# Side-chain swaps in a minibinder against ribosomal protein uS2

The target is uS2, a protein of the bacterial small ribosomal subunit: MAKYKTPKVEELLDAGVHFGHQTKRWHPKMEPYIFAVRKNIHIIDLEATDKGLKEACEFLFEKAKSGQQIIFVGTKKQAREVVENEAKRSGALYVTERWIGGTLTNFRVIKRNIDKLVGQMKDRESGELEKYTKKERLLIDREIEKQQRNIGGILTLNGDPAAMFVVDARRERTAIREAKRAGVPVVALVDTNSDPGQVDIVIPGNDDAIKSIAMILKVVSTAVEEGYKEFANKSQANKEPEAAVKPVESSADTAVQVSVDEAPRISDDAALDESLKETVEVLEEEVEQAVDEDESKTVKTSKEE

The starting binder is a 71-residue minibinder: GSSSSSRWRRRMIRLLRFLMRRVMRRLDRADDVEEIEKLVRRYFLLQMIVKLLQSGGNNYREILYYVRMLR

The two are predicted to dock like this:
Amino acid sequence: MAKYKTPKVEELLDAGVHFGHQTKRWHPKMEPYIFAVRKNIHIIDLEATDKGLKEACEFLFEKAKSGQQIIFVGTKKQAREVVENEAKRSGALYVTERWIGGTLTNFRVIKRNIDKLVGQMKDRESGELEKYTKKERLLIDREIEKQQRNIGGILTLNGDPAAMFVVDARRERTAIREAKRAGVPVVALVDTNSDPGQVDIVIPGNDDAIKSIAMILKVVSTAVEEGYKEFANKSQANKEPEAAVKPVESSADTAVQVSVDEAPRISDDAALDESLKETVEVLEEEVEQAVDEDESKTVKTSKEE
Amino acid sequence: GSSSSSRWRRRMIRLLRFLMRRVMRRLDRADDVEEIEKLVRRYFLLQMIVKLLQSGGNNYREILYYVRMLR
């Protein structure tokens, strides 16, 4: 049952997920997620990242599978495009320009703004704006563009989402506080300088490099996408063609050298590299033999049947 | 058989952990970001191989994959 796939450790390494912020700007509660500190660089424990990713994907997959709404939040400039693209691809909602206070805790007011924007967009497309002067139409177009940046990703939000995914917990403190007050679970990419305390599922990782952010987002959004695909499949399987689903949510509608005797004295980088090469060669040969033996046994069993 | 395979795995784990300690000692004195990145990459790959060897399953193909990544 392959609901989703987390990246291999080398993929996380290649994306730079493990490079945190410098030591002077770290949060004490992030200590359990730090592997090492070297030359003022915090190095994040990728085993913790992998664990967090698996938990996040499982959680978000289940929420999407039940047809519930999920919001991706990321207003950091280098994250905006990735957040929007992955949210759209997966079927999630998004906030990328800025989090407007009250989006969860005072949704009634936000709903009015949504309705106004939708109405303005309809008026523009229907030609209702032709009765205005060229200057007036320009001002209305600018207002539509401004509101689309702020709330265009949540047009179909119908109350409290089932979960919120956040890029950069420090930056998105207001969104996280609102989610906590509204009882909305928070999944977040949390760098070493951010407080994990109000985050329900922590994915420790670099929240500054585009490659790191994109890697994490793609993994999470794929889980969400698969969840919504399963929801859509269930809905179709449960209904007859004539009464074919008019899904209330269909428009909002689906997401990882051997130099043992010389080991006591590590004084030469060339000696370490040589020892690694020798160990890798020995290990590779022995593992290749084990693979060959296992495959040979499988083939023989197959033929005898 | 199984006694021989288990003894081989334990011996290899000890050798890999010894290399991991040497990588950490070198990392302690590394000054260059590229060297730090190289050493950190080596450490996490070695750690993954040790974890796979410890799990004891029939995972030789996956072990081989990570061993080749060290090259």

The site spans two regions of the target. Near the N-terminus, helices, strands and loops present nonpolar residues such as V9, L13, F19, F35 and I43. Toward the C-terminus, a loop leads into a helical stretch, D269 to E295, where acidic residues mingle with leucines and valines.

All structures here are models, and every effect on binding comes from calculation rather than experiment. Each candidate is compared with the baseline, the best design so far, and all swaps are in the three-helix binder. The first baseline is the starting sequence, which the model cannot place reliably on the target.

Candidate 1 combines R42->W in helix 2, M69->Y in helix 3 and R71->Y at the C-terminus. With the baseline's placement uncertain, none of the old residues has known partners. The predicted effect is neutral, and the swaps are dropped. The position of the binder remains unresolved, so these added aromatic rings appear insufficient to anchor it.

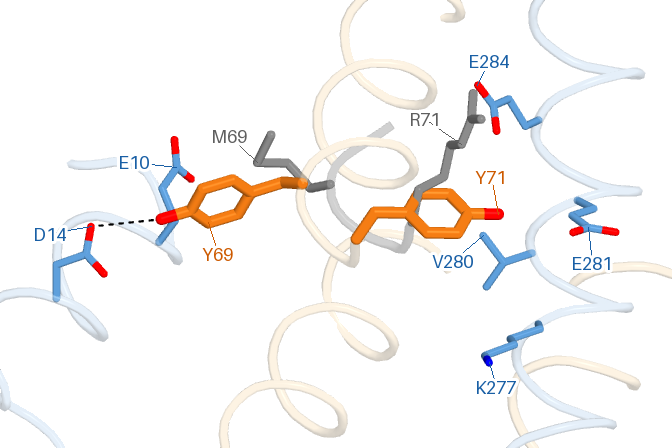
R71->Y and M69->Y are shown near target E10, D14, V280 and E284, with old side chains in gray, new ones in orange and target residues in blue. Dashes in these pictures mark polar contacts in a single prediction; a bond that most other predictions lack is treated as absent in the text.

Candidate 2 makes L27->M in helix 1, E35->R in helix 2 and R61->Q in helix 3, again at positions with no established contacts. It scores about level with the baseline, which stays. In this model binder M27 rests against target F35 and R38, while binder R35 and Q61 find no lasting partner. A plausible contact alone need not mean a better score.

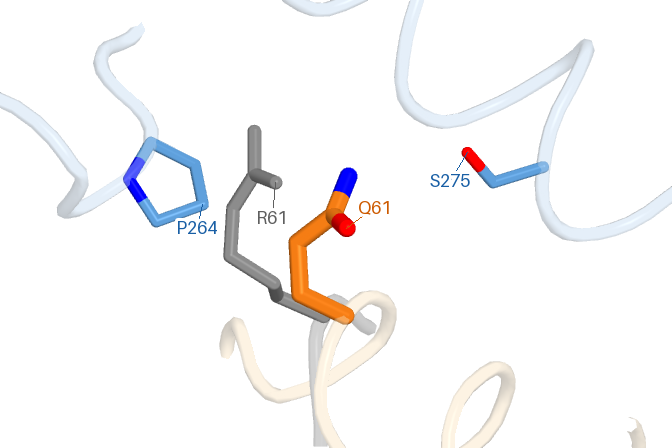
R61->Q is shown with target P264 and S275, with the old binder overlaid on the new pose.

Candidate 3 has a single swap, R22->I, in helix 1, where the arginine has no dependable placement. It is predicted to stabilize the complex greatly and becomes the baseline. The binder now has a defined position, with I22 against target L272 and L276. Burying arginine among leucines would cost its charge the company of water, whereas isoleucine offers a compact, nonpolar surface. That match probably anchors the helix.

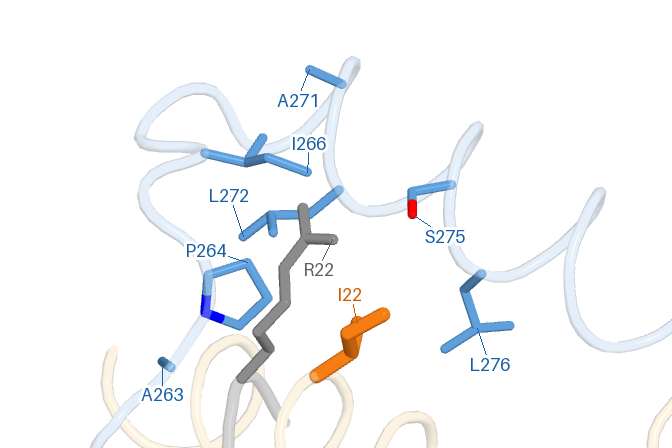
R22->I is shown among target P264, I266, L272, S275 and L276.

Candidate 4 pairs E37->S with F44->W in helix 2. Binder E37 lies against target F19, and binder F44 nestles among target L13, H18, F35, I43, D45 and L46. The calculation strongly disfavors the pair, and it is discarded. The model no longer settles on a binding position. Tryptophan may be too large for the pocket, or serine too short to cover target F19; the two effects cannot be separated.

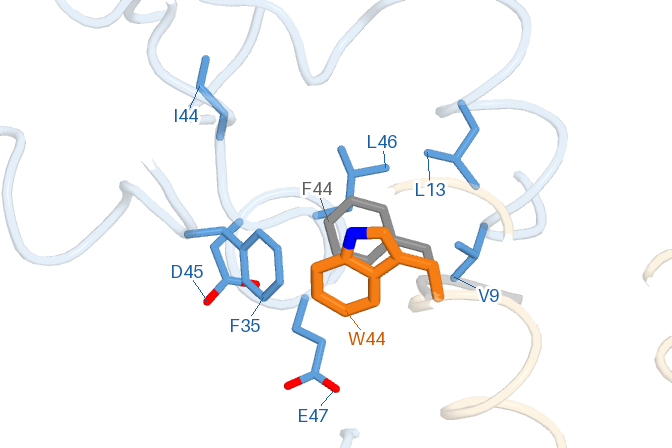
F44->W is shown with target V9, L13, F35, D45 and L46.

Candidate 5 tests L15->R in helix 1, where the leucine contacts target T279 and L283. It scores below the baseline and is not kept. Binder R15 touches and hydrogen-bonds to target T279 but gives up L283. Nearby, binder W8 moves from target A290 to L283 and E286, while binder R11 loses its salt bridge to E286 and binder M12 loses contact with it. The new hydrogen bonds apparently do not repay the cost of putting a charge on a largely nonpolar patch.

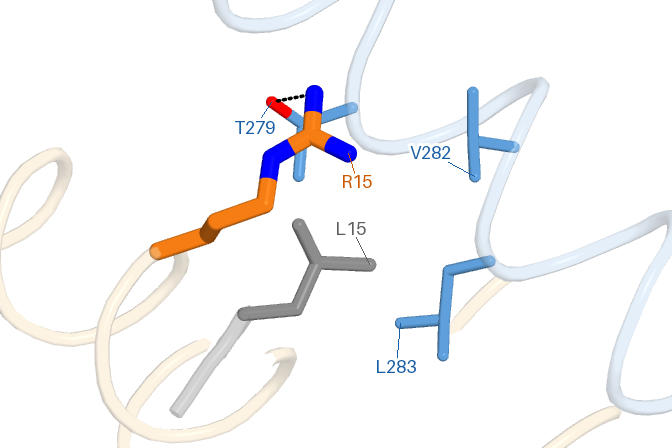
L15->R is shown beside target T279, V282 and L283.

Candidate 6 makes I22->L, replacing the isoleucine that sits on target L272 and L276 with its isomer. The predicted effect is negative, so isoleucine stays. The binder shifts, and L22 meets target I266 and L272 instead. Binder R42 gains a salt bridge to target D273 and binder M12 reaches L283, but binder W8 leaves A290, and R11 and M12 leave E286. Shape seems to matter as well as hydrophobicity: leucine branches one carbon farther from the backbone, which may seat the helix differently.

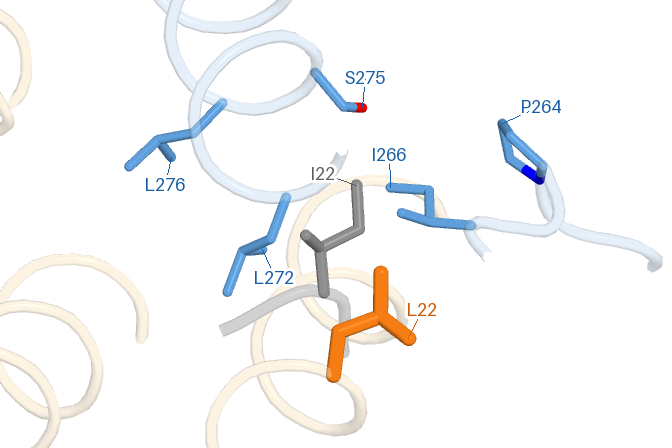
I22->L is shown with target P264, I266, L272, S275 and L276.

Candidate 7 combines I22->M with Y60->E and Y66->M in helix 3. Binder I22 contacts target L272 and L276, Y60 covers target A290, V291 and D294, and Y66 touches target V9. This set is predicted to destabilize the complex severely and is rejected. No reliable placement survives. Flexible methionines may replace the original shapes poorly, and the new glutamate could repel target D294, but no single swap can be blamed.

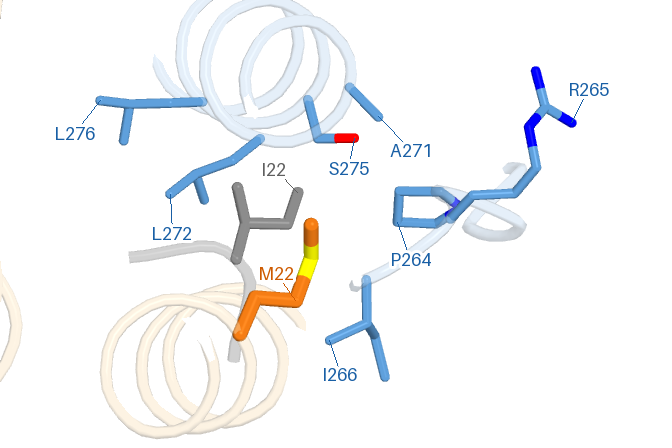
I22->M is shown among target P264, I266, A271, L272 and L276.

Candidate 8 carries R17->Q in helix 1 and M48->F in helix 2. Binder R17 only grazes target V256, and binder M48 leans on target V9. The calculation favors the pair, and both swaps enter the baseline. Binder Q17 has no persistent contact, while F48 keeps the contact with target V9. Elsewhere, binder Y66 gains target E10, and binder R25 approaches the like-charged target R265. A rigid ring may cover the valine better than methionine does, although the glutamine could also contribute.

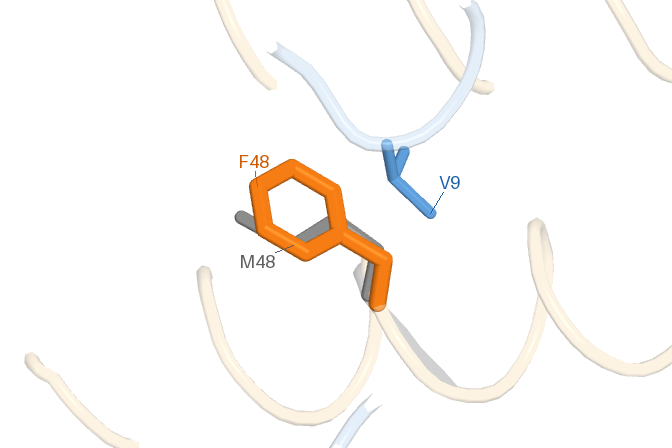
M48->F is shown next to target V9.

Candidate 9 brings together S6->R in helix 1 with V40->A and Y43->I in helix 2. Binder S6 has no regular partner, binder V40 touches target I43, and binder Y43 touches target F35. The predicted effect is positive, and all three are carried forward. R6 remains free, and the two smaller side chains keep their predecessors' partners. Binder L27 now reaches target I43, binder V33 reaches target F19, and binder R25 hydrogen-bonds to the backbone of target P264. Binder R42 leaves target L276, and binder K51 moves away from target D50 and K54. Reduced bulk may let the helices settle more snugly, though the credit belongs to the set.

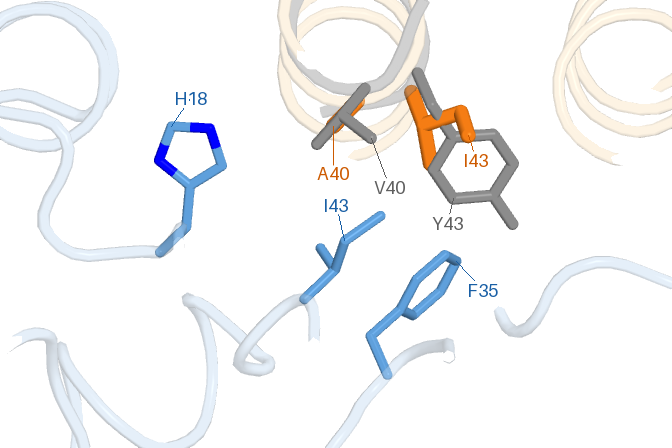
V40->A and Y43->I are shown with target H18, F35 and I43.

Candidate 10 makes R25->I, V33->E and Y60->K, one in each helix. Binder R25 hydrogen-bonds to the backbone of target P264 and I266, V33 touches target F19 and I41, and Y60 lies across target A290, V291 and D294. The result scores below the baseline and is set aside. Binder I25 contacts target A263, P264 and L272 but cannot make those hydrogen bonds, and E33 loses its partners. Binder K60 forms a salt bridge with target D294 while releasing V291. Contacts around target F35 also rearrange, with binder M20 arriving as M24 and F44 depart. The losses plausibly outweigh the gains, but their separate costs are unknown.

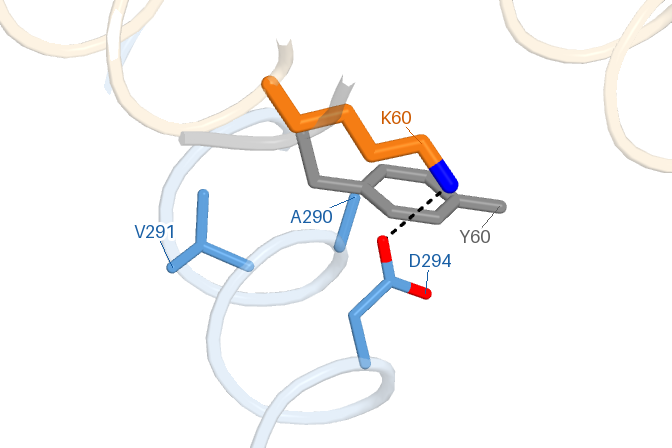
Y60->K is shown with target A290, V291 and D294.

Candidate 11 pairs I13->V in helix 1 with M69->L in helix 3. Binder I13 makes no consistent target contact, and M69 rests on target E10. The calculation is essentially indifferent, so the baseline stands. Binder V13 stays clear of the target, L69 only brushes target E10, and binder R25 loses its hydrogen bond to target I266. Conservative swaps at the margins of the interface seem to matter little here.

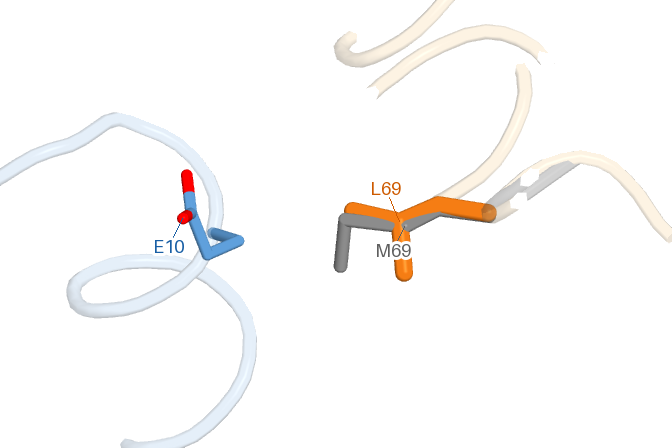
M69->L is shown beside target E10.

Candidate 12 tests Q54->E in helix 2, where the glutamine just skims target V256. It scores about the same as the baseline and is not adopted. The glutamate makes the same faint contact, while binder D31 gains target K39 and binder L27 loses target R38. The added charge probably remains in water, where it has little influence.

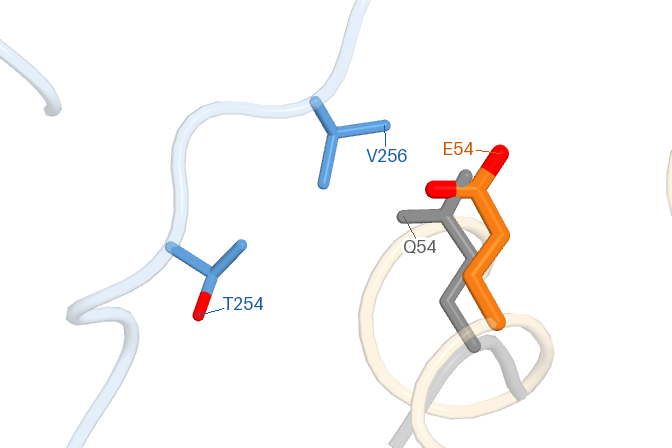
Q54->E is shown near target T254 and V256.

Candidate 13 returns to L15->R, now in a baseline where the leucine only lightly touches target T279, V282 and L283. The swap is predicted to destabilize the complex and is dropped. This time binder R15 forms a salt bridge with target E286; binder V23 also gains target L276, and binder L27 loses target R38. The contacts do not clearly explain the decline. Together with candidate 5, it suggests that this position suits leucine better even when arginine finds a polar partner.

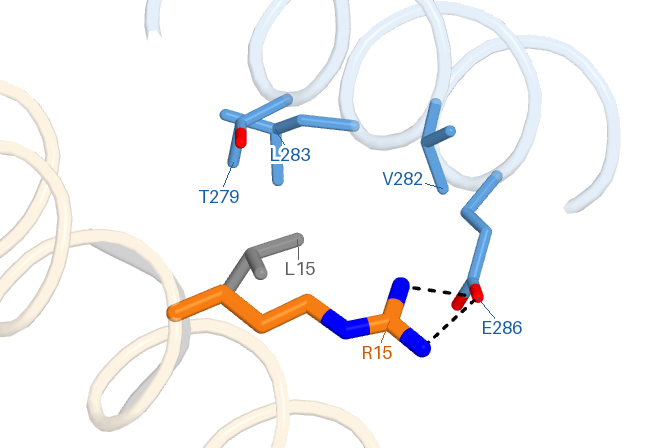
L15->R is shown with target T279, V282, L283 and E286.

Candidate 14 combines L19->A in helix 1, D32->S in the following loop and M69->L. Binder L19 presses on target L276, T279 and V280, D32 has no stable partner, and M69 contacts target E10. This candidate scores above the baseline and replaces it. Binder A19 only grazes target L276 and T279, S32 stays free, and L69 is barely within reach of target E10. Meanwhile binder V23 and R42 both gain target L276. Alanine may make room for these neighbors, and losing an aspartate may help near an acidic target. M69->L was part of a neutral pair in candidate 11, which points toward the other swaps without isolating either.

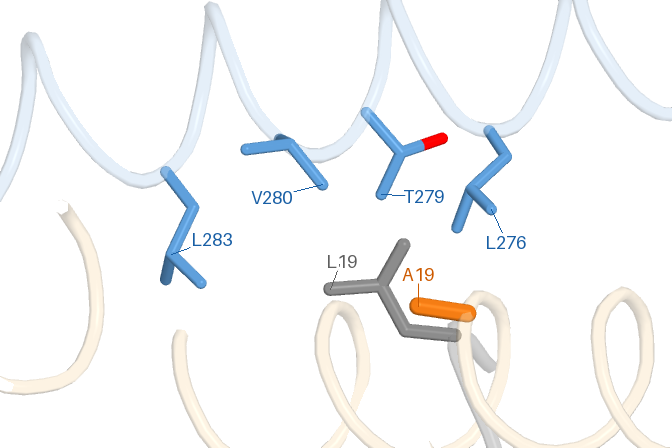
L19->A is shown with target L276, T279, V280 and L283.

Candidate 14 is the best design overall. It scores far above the start and has a confidently modelled interface, carrying S6->R, R17->Q, L19->A, R22->I, D32->S, V40->A, Y43->I, M48->F and M69->L.

Its sequence is: GSSSSRRWRRRMIRLLQFAMRIVMRRLDRADSVEEIEKLARRIFLLQFIVKLLQSGGNNYREILYYVRLLR

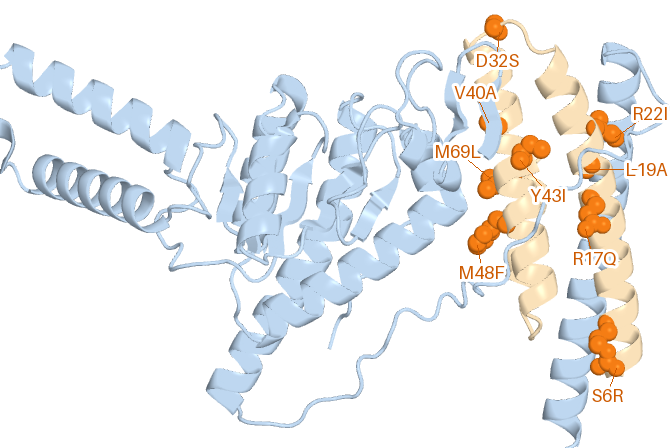
The final complex is shown with the target in pale blue, the binder in pale orange and the side chains that differ from the start as orange spheres.

Against this target, the predictions favor well-fitted nonpolar side chains bordered by positive charge. The clearest preference is isoleucine at binder position 22, against target P264, L272, S275 and L276. On helix 2, binder F44 fills the pocket around target L13, H18 and F35, while F48 covers target V9, and V33 and I36 meet target F19. Along the target's C-terminal helix, binder W8, Y60, L64 and V67 cover the stretch from L283 to V291. Smaller residues at binder positions 19, 40 and 43 are favored within their combinations.

Binder arginines complement the acidic surroundings in the final model: R11 pairs with target E286, R26 and R29 with D269, R41 with D14, R61 with E295, and R68 and R71 with E284. Most of these pairings are untested individually.

The predictions argue against arginine at binder position 15 and against arginine or leucine at 22. Less certainly, because the swaps came in groups, they discourage methionine at 22 or 66, enlarging F44, shortening E37, removing the hydrogen bonds of R25, and placing charges at 33 or 60. A new salt bridge does not by itself make a design score better.